Substitutions in a minibinder against a Puccinia striiformis HPt domain-containing protein

The target is an HPt domain-containing protein from Puccinia striiformis.

Target sequence: MPVIEEIVQEYGEAHLEIFIQAYLRRCDSTIRAMEEFFQRGDLSRLAAQAAKLQRWSAALGLNRVYGLSTQILIQSGSNPMNHEEEQIGGKIKLLTRQNARAIQALRQILANRRT

Starting binder sequence: MDAEEAVGKSLLKKLKKYSSKKVKKARVALEKAIERIEKNGMNEELSDELFDLHAKAEVLFREEKRQ

A model of the two together, with the target as the first chain:
Amino acid sequence: MPVIEEIVQEYGEAHLEIFIQAYLRRCDSTIRAMEEFFQRGDLSRLAAQAAKLQRWSAALGLNRVYGLSTQILIQSGSNPMNHEEEQIGGKIKLLTRQNARAIQALRQILANRRT
Amino acid sequence: MDAEEAVGKSLLKKLKKYSSKKVKKARVALEKAIERIEKNGMNEELSDELFDLHAKAEVLFREEKRQ
């Protein structure tokens, strides 16, 4: 991942590790909050959580998490019709799967750099 | 010192080298968050705020380097 190498070049290995750990500590609970706010119809708070994940994923170069977070942010802020709300729910489920892949990749990066 | 606070301070030092308005805004926000942590100690709310500000600032820094 070019963003990861750029972080190492600019800030060093320790900086990267701490930043990845910070993401790993927060990403699942943030997505869980998105699901909960969606189920309650609180699209404003859903959008706020999606915006956080958008920024965090951009910082780490997690392109698929970034893309889904962006789509959810746009849709939750745009007065969605009923079938558009159903699409948001599906996107949150897809986001959960893509974040699991991102977590696996980030943990592998940490494992490869700790030796 | 908290590891996330230390990383934030390191980023803050790098951002001081840039004078763009966007980077200055990100730098000031980071400075204020770090000052609150130094005065009040780290807590979960400040830790979350610091991480979010850090993520914003890293994206902006990367964009400035490309220009």

All structures and binding effects described here are computed predictions, not experimental measurements.

The first mutant, A55V, ranks worse than the starting design, which serves as the parent until a mutant outranks it. In binder helix 3, A55 rests against target F19 and W56. Valine keeps these contacts and also reaches target R55 and A59, but binder V59 loses target A58, and binder R62 loses its salt bridge to target E6. The branched side chain may be too bulky for a spot where the helix lies close to the target.

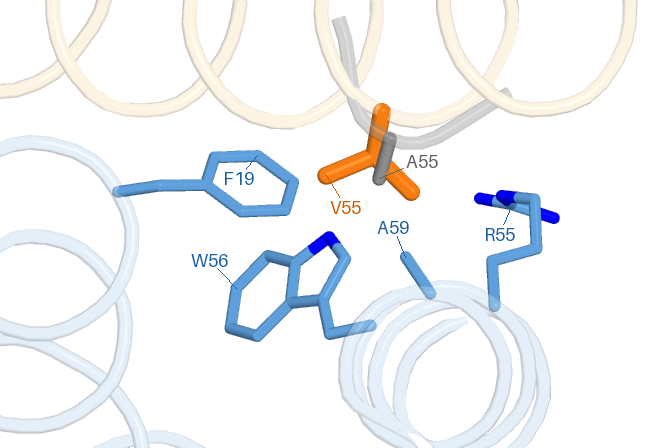
A55V beside target F19, R55, W56 and A59, with the old side chain in gray, the new one in orange and target residues in blue. In every panel, a dashed line is a polar contact in that particular model; the text goes by what most predictions agree on, which may be fewer bonds.

V7Y, in binder helix 1, is expected to be a weaker binder than the parent. Valine lies against target H15 and I18, and tyrosine extends this contact to F19. Meanwhile, binder A3 separates from target I18, binder H54 loses its hydrogen bond to target H15, and binder R62 stops packing against target E6. Making room for the ring appears to cost more than its added contact returns.

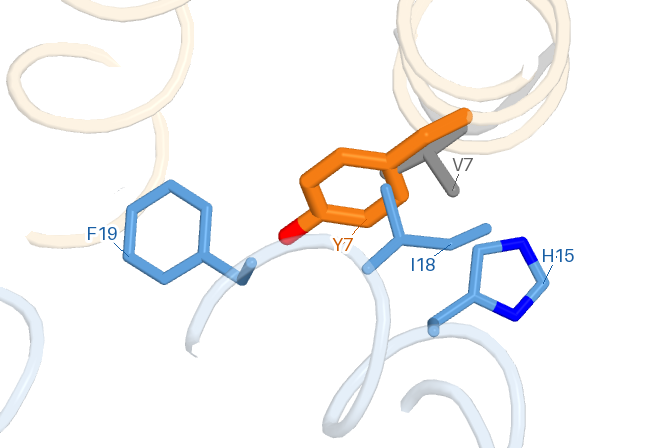
V7Y with target H15, I18 and F19.

F51T is predicted to destabilize the complex greatly. The parent's phenylalanine projects from helix 3 into a pocket formed by target F19, A22, Y23, R26 and W56. The small, polar threonine no longer reaches F19 or Y23, which probably leaves this aromatic pocket underfilled. A new salt bridge between binder D48 and target K52 does not compensate.

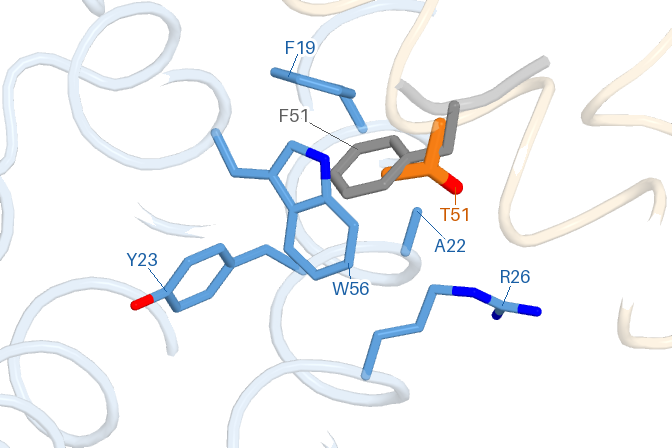
F51T among target F19, A22, Y23, R26 and W56.

The K56V mutant ranks far worse than the parent. The long lysine side chain on helix 3 lies against target R55, whereas the mutant cannot be placed reliably on the target, so its contacts are unknown. Valine is shorter and less suited to a helix, and either property could contribute.

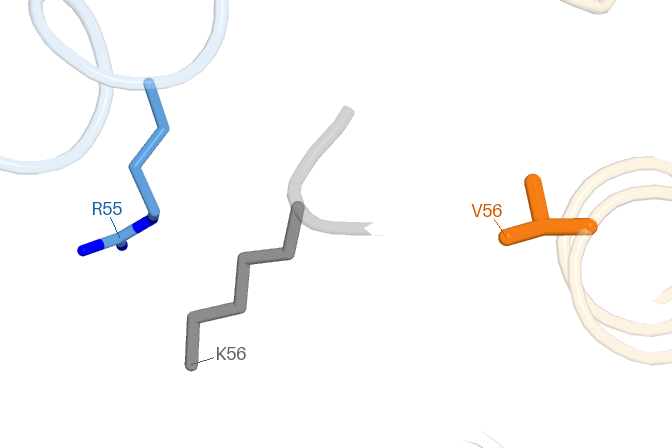
K56V laid onto the parent's pose, with target R55.

With D52P, the design is expected to be a much weaker binder. Binder D52, in helix 3, forms a salt bridge with target R55 and a hydrogen bond with target W56. No dependable binding geometry emerges for the mutant. Proline can supply neither interaction, and because it lacks a backbone amide hydrogen, it may also distort the helix that carries much of the interface.

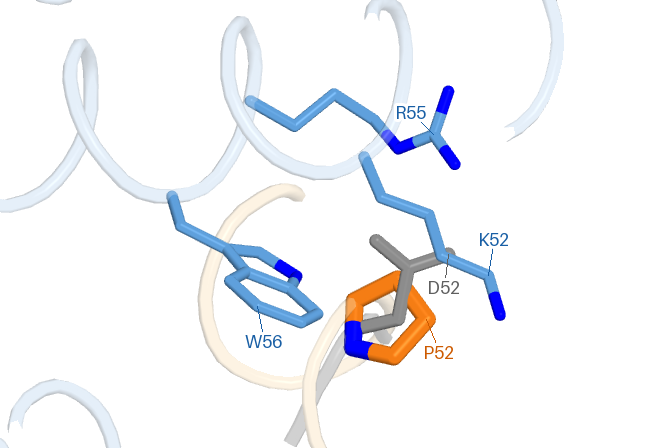
D52P superimposed on the parent's pose, with target K52, R55 and W56.

V7L is predicted to destabilize the complex. Like tyrosine, leucine retains target H15 and I18 and adds F19. Binder E58 gains a hydrogen bond to target Y11, but binder F61 loses contact with that ring, and the backbone hydrogen bond from binder S47 to target R26 disappears. Even a modest enlargement on helix 1 seems to alter how helix 3 is seated.

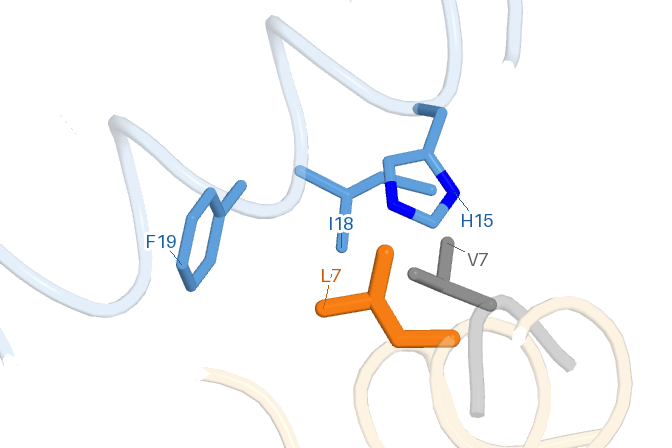
V7L with target H15, I18 and F19.

D52W ranks far worse than the parent. The mutant's position on the target is too uncertain for contacts to be assigned. Tryptophan lacks the negative charge that pairs aspartate with target R55, and it is a poor substitute as a hydrogen bond acceptor for target W56. Its bulk may be a further obstacle.

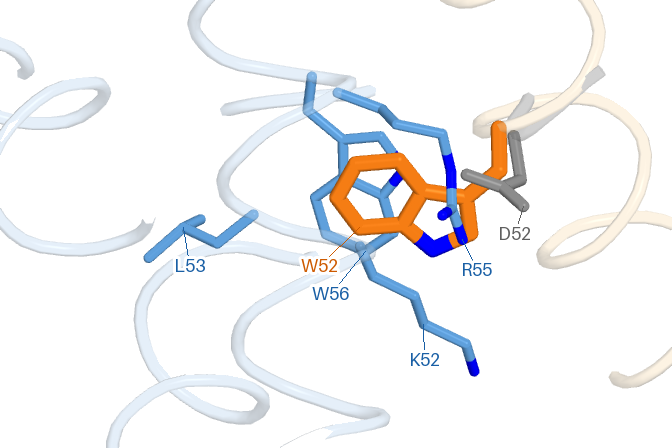
D52W laid onto the parent's pose, with target K52, L53, R55 and W56.

For D52A, the prediction is a large destabilization of the complex. Alanine only grazes target R55 and W56, making neither the salt bridge nor the hydrogen bond. Because alanine is small and favors helices, crowding and backbone strain are unlikely causes. Loss of the aspartate's polar interactions is the simplest explanation shared by the proline, tryptophan and alanine mutants.

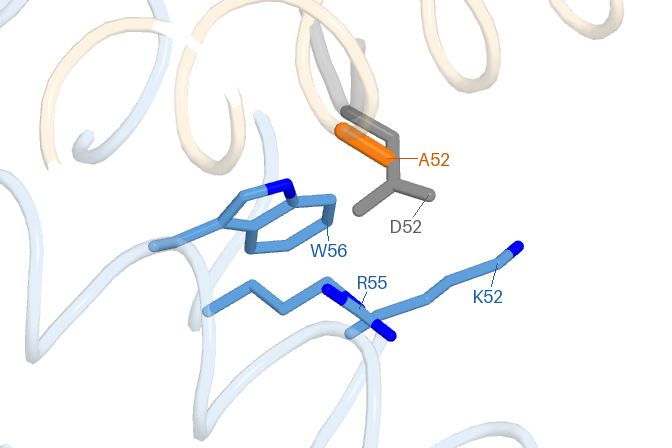
D52A with target K52, R55 and W56.

The F51Y mutant is expected to be a weaker binder. Tyrosine preserves the contacts with target F19, A22, Y23, R26 and W56 and adds a hydrogen bond to the Y23 backbone, so the local contacts do not explain the decline. Burying a hydroxyl may cost more than that bond repays. Farther along the helix, binder R62 also loses its salt bridge to target E6.

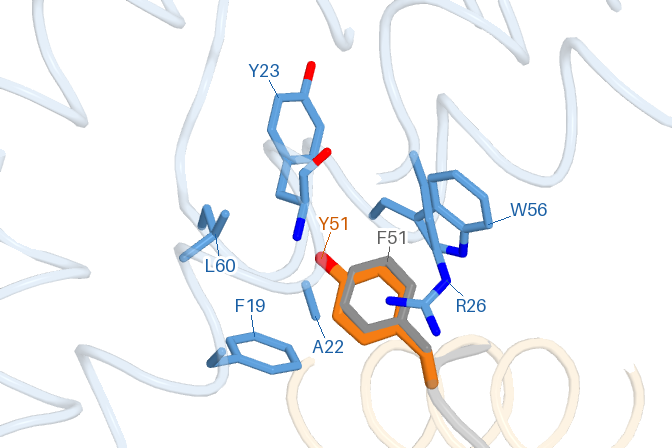
F51Y among target F19, A22, Y23, R26, W56 and L60.

V7W ranks far worse than the parent. Tryptophan covers target F19 as well as H15 and I18, and it forms a hydrogen bond with H15. However, binder A3 loses target I18, binder E4 loses its salt bridge to target R26, and binder V59 loses target A59. Leucine, tyrosine and tryptophan all fall below valine, the largest falling furthest, which suggests that space here is limited.

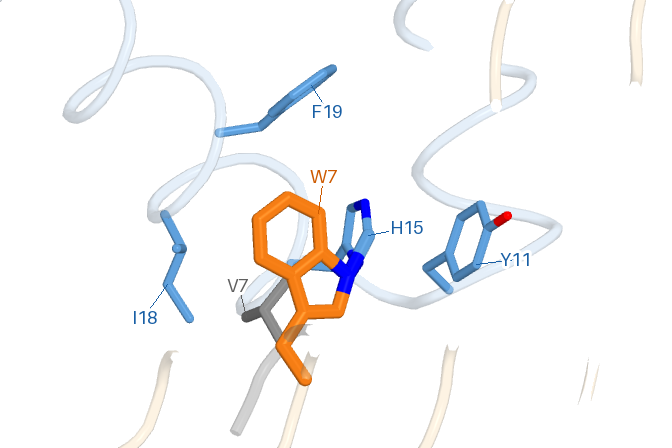
V7W with target Y11, H15, I18 and F19.

F51D is predicted to destabilize the complex. Aspartate keeps target A22 but gives up the aromatic contacts, forming salt bridges with target R25 and R26 instead. Binder E44 and D48 gain salt bridges to target R26 and K52, respectively, while binder E4 loses its pairing with R26. Charge pairing at the pocket's rim may partly offset the missing ring, which could explain why the penalty is smaller than for threonine.

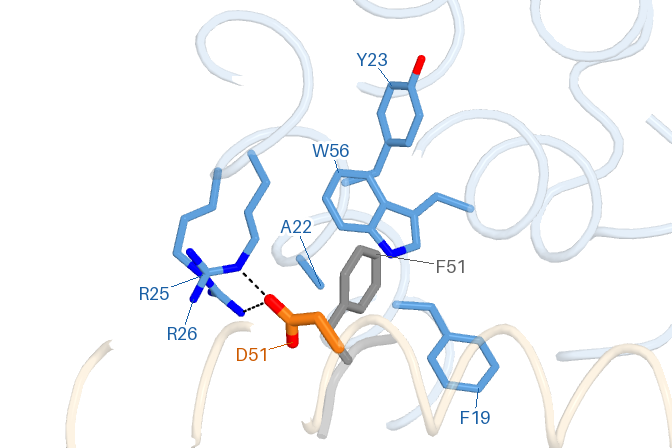
F51D among target F19, A22, Y23, R25, R26 and W56.

R62N is expected to be a much weaker binder than the parent. Near the end of helix 3, arginine lies against target V3 and E6, forms a salt bridge with E6, and donates hydrogen bonds to the backbone of target A58 and A59. Asparagine makes no persistent contact with the target. It is neutral and probably too short to secure this end of the interface.

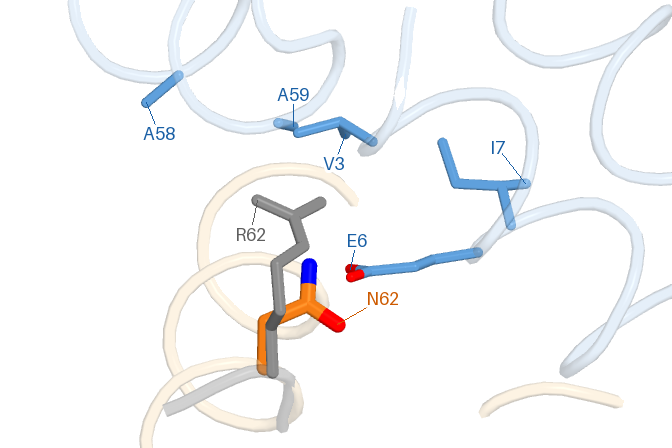
R62N with target V3, E6, I7, A58 and A59.

The E4H substitution, near the start of helix 1, ranks far worse. Glutamate pairs with target R25 and R26, whereas histidine, which is largely neutral, only rests against target I18. The hydrogen bond from binder H54 to target H15 is also lost. These changes suggest that the adjacent arginines are best met by a negative charge at this position.

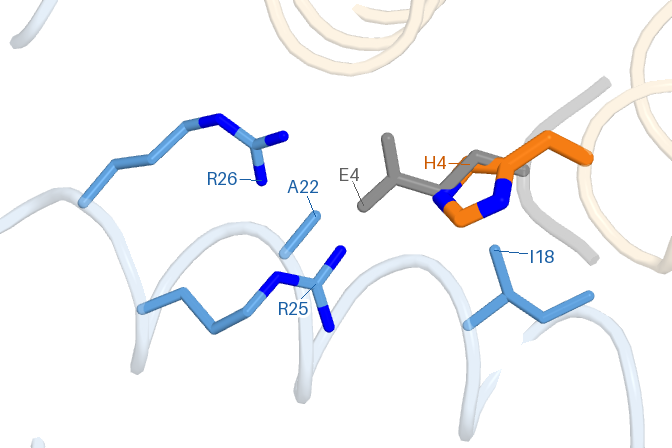
E4H with target I18, A22, R25 and R26.

E4G ranks worse than the parent. Glycine forfeits the salt bridges to target R25 and R26 and scarcely meets target I18, and the binder settles into a different position. Binder A3 and V7 leave target I18 as binder M42 moves onto it, and binder S10 replaces L11 against target Y11. This rearrangement may soften the loss of charge relative to histidine, although the contacts do not establish that.

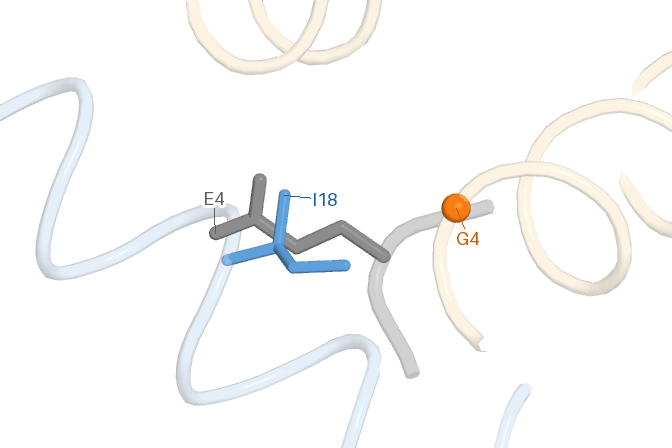
E4G with target I18, showing the parent binder laid onto the mutant's pose.

S47T is predicted to destabilize the complex severely. In helix 3, serine forms hydrogen bonds to target R26 through both its backbone and its side chain. In the mutant, the binder shifts, threonine lies against target I18, and binder E4 loses its salt bridges to target R25 and R26. Threonine retains a hydroxyl, so its extra methyl group may be what the polar network around R26 cannot accommodate.

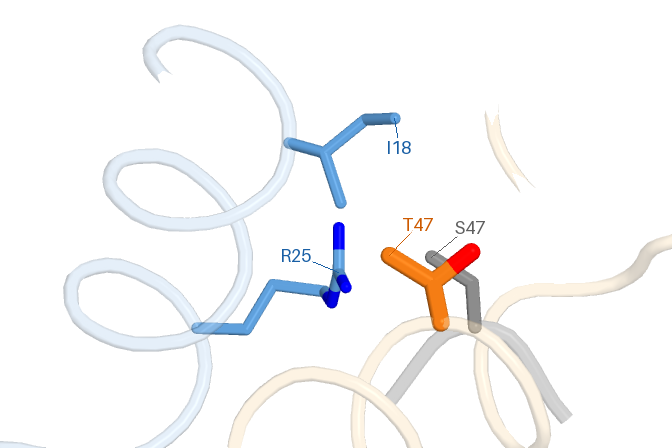
S47T with target I18 and R25, showing the parent binder laid onto the mutant's pose.

The F51I mutant is expected to be a far weaker binder. Isoleucine still touches target F19, A22 and W56 but misses Y23 and R26, and binder S47 loses its backbone hydrogen bond to target R26. Hydrophobicity alone appears insufficient for this pocket. Like threonine, isoleucine branches close to the backbone and offers neither the flat ring of tyrosine nor the compensating charge of aspartate.

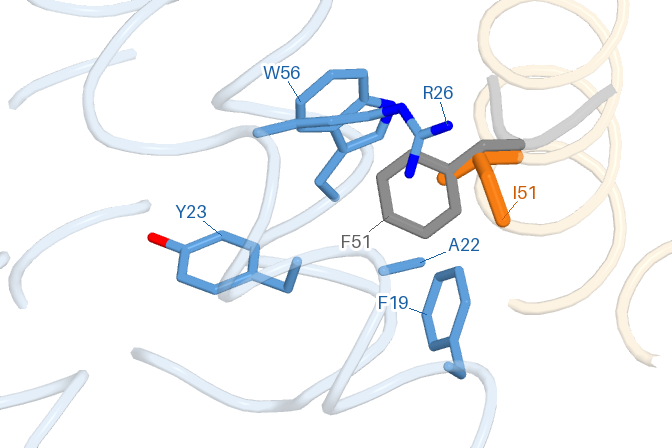
F51I among target F19, A22, Y23, R26 and W56.

A3I, at the start of helix 1, ranks worse than the parent. Both alanine and isoleucine contact target I18, so the larger side chain finds no new partner. The distant salt bridge between binder R62 and target E6 is lost, but nothing at the substituted position clearly accounts for the result.

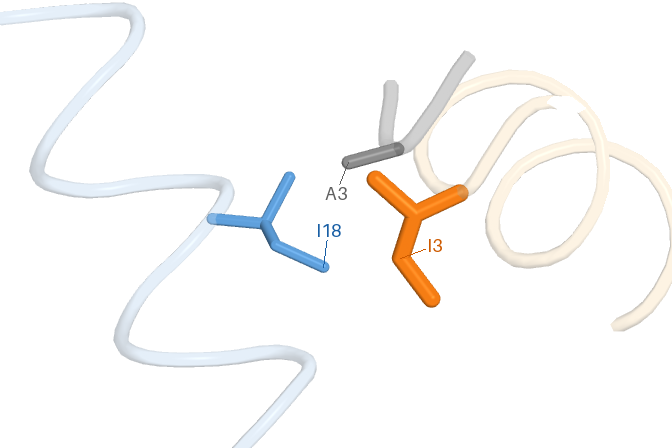
A3I with target I18.

S10I is predicted to stabilize the complex. Serine at this helix 1 position has no lasting contact with the target, whereas isoleucine reaches the ring of target Y11. Binder E58 also gains a hydrogen bond to that tyrosine, although binder H54 loses its bond to target H15 and binder R62 no longer packs against target E6. The benefit plausibly comes from extending the nonpolar face formed by binder V7 and L11 without replacing a residue that already engages the target. S10I is carried forward as the new parent.

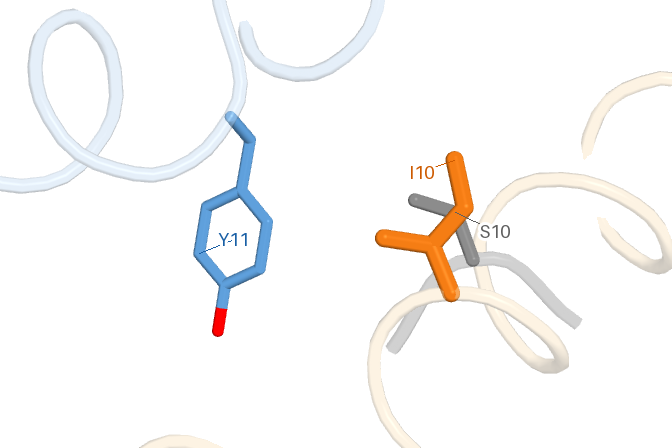
S10I with target Y11.

Adding E58M to the S10I parent gives a mutant that is expected to be a stronger binder. The glutamate in helix 3 touches target Y11 and forms a hydrogen bond with it, while methionine instead lies against target I7 and F19. Binder H54 regains its hydrogen bond to target H15, binder I10 now meets that histidine, and binder E4 adds contact with target A22. A flexible, nonpolar side chain probably suits these hydrophobic neighbors better than a carboxylate, which is costly to withdraw from water. E58M is retained.

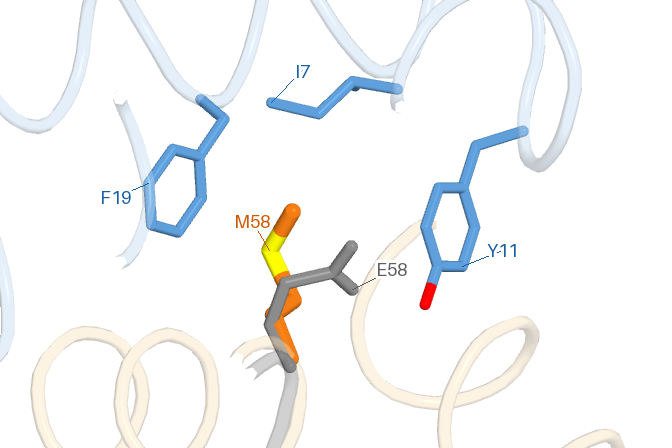
E58M with target I7, Y11 and F19.

The best design overall is S10I+E58M, which ranks far better than the starting design and has a confidently predicted interface.

Final binder sequence: MDAEEAVGKILLKKLKKYSSKKVKKARVALEKAIERIEKNGMNEELSDELFDLHAKAMVLFREEKRQ

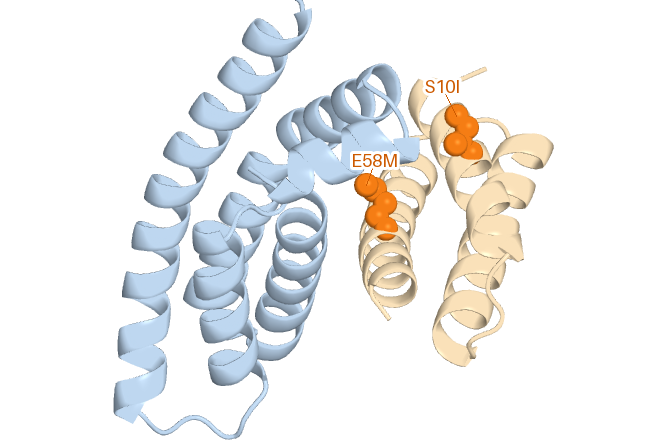
The whole final complex, with the target in pale blue, the binder in pale orange and the side chains introduced by S10I+E58M as orange spheres.

For this target, the predictions favor a closely fitted nonpolar center bordered by specific polar interactions. On binder helix 3, phenylalanine is the preferred residue tested at position 51, where it fills the pocket lined by target F19, Y23 and W56. Position 55 favors alanine over valine, and position 58 favors methionine against target I7 and F19, a preference tested only alongside S10I. On helix 1, the favored arrangement is alanine at 3 and valine at 7 beside target I18, with isoleucine at 10, which lies against target H15 in the final model.

Around that center, the predictions favor binder E4 opposite target R25 and R26, the small hydroxyl-bearing binder S47 at target R26, binder D52 at target R55 and W56, and the long binder K56 alongside target R55. Binder R62 supplies the charge and reach to engage target E6 and the backbone of target A58 and A59. Binder L11, K14, D48, H54, V59, F61, K65 and R66 also contact the target in the final model, but their preferences are untested.

The predictions argue against enlarging binder positions 3, 7, 47 and 55, replacing the phenylalanine at 51, or removing the charged side chains at 4, 52, 56 and 62. Extra contacts at a substituted residue are a poor guide when established ones are lost elsewhere. Added nonpolar surface is favored at positions 10 and 58, where it fits while leaving the surrounding salt bridges in place.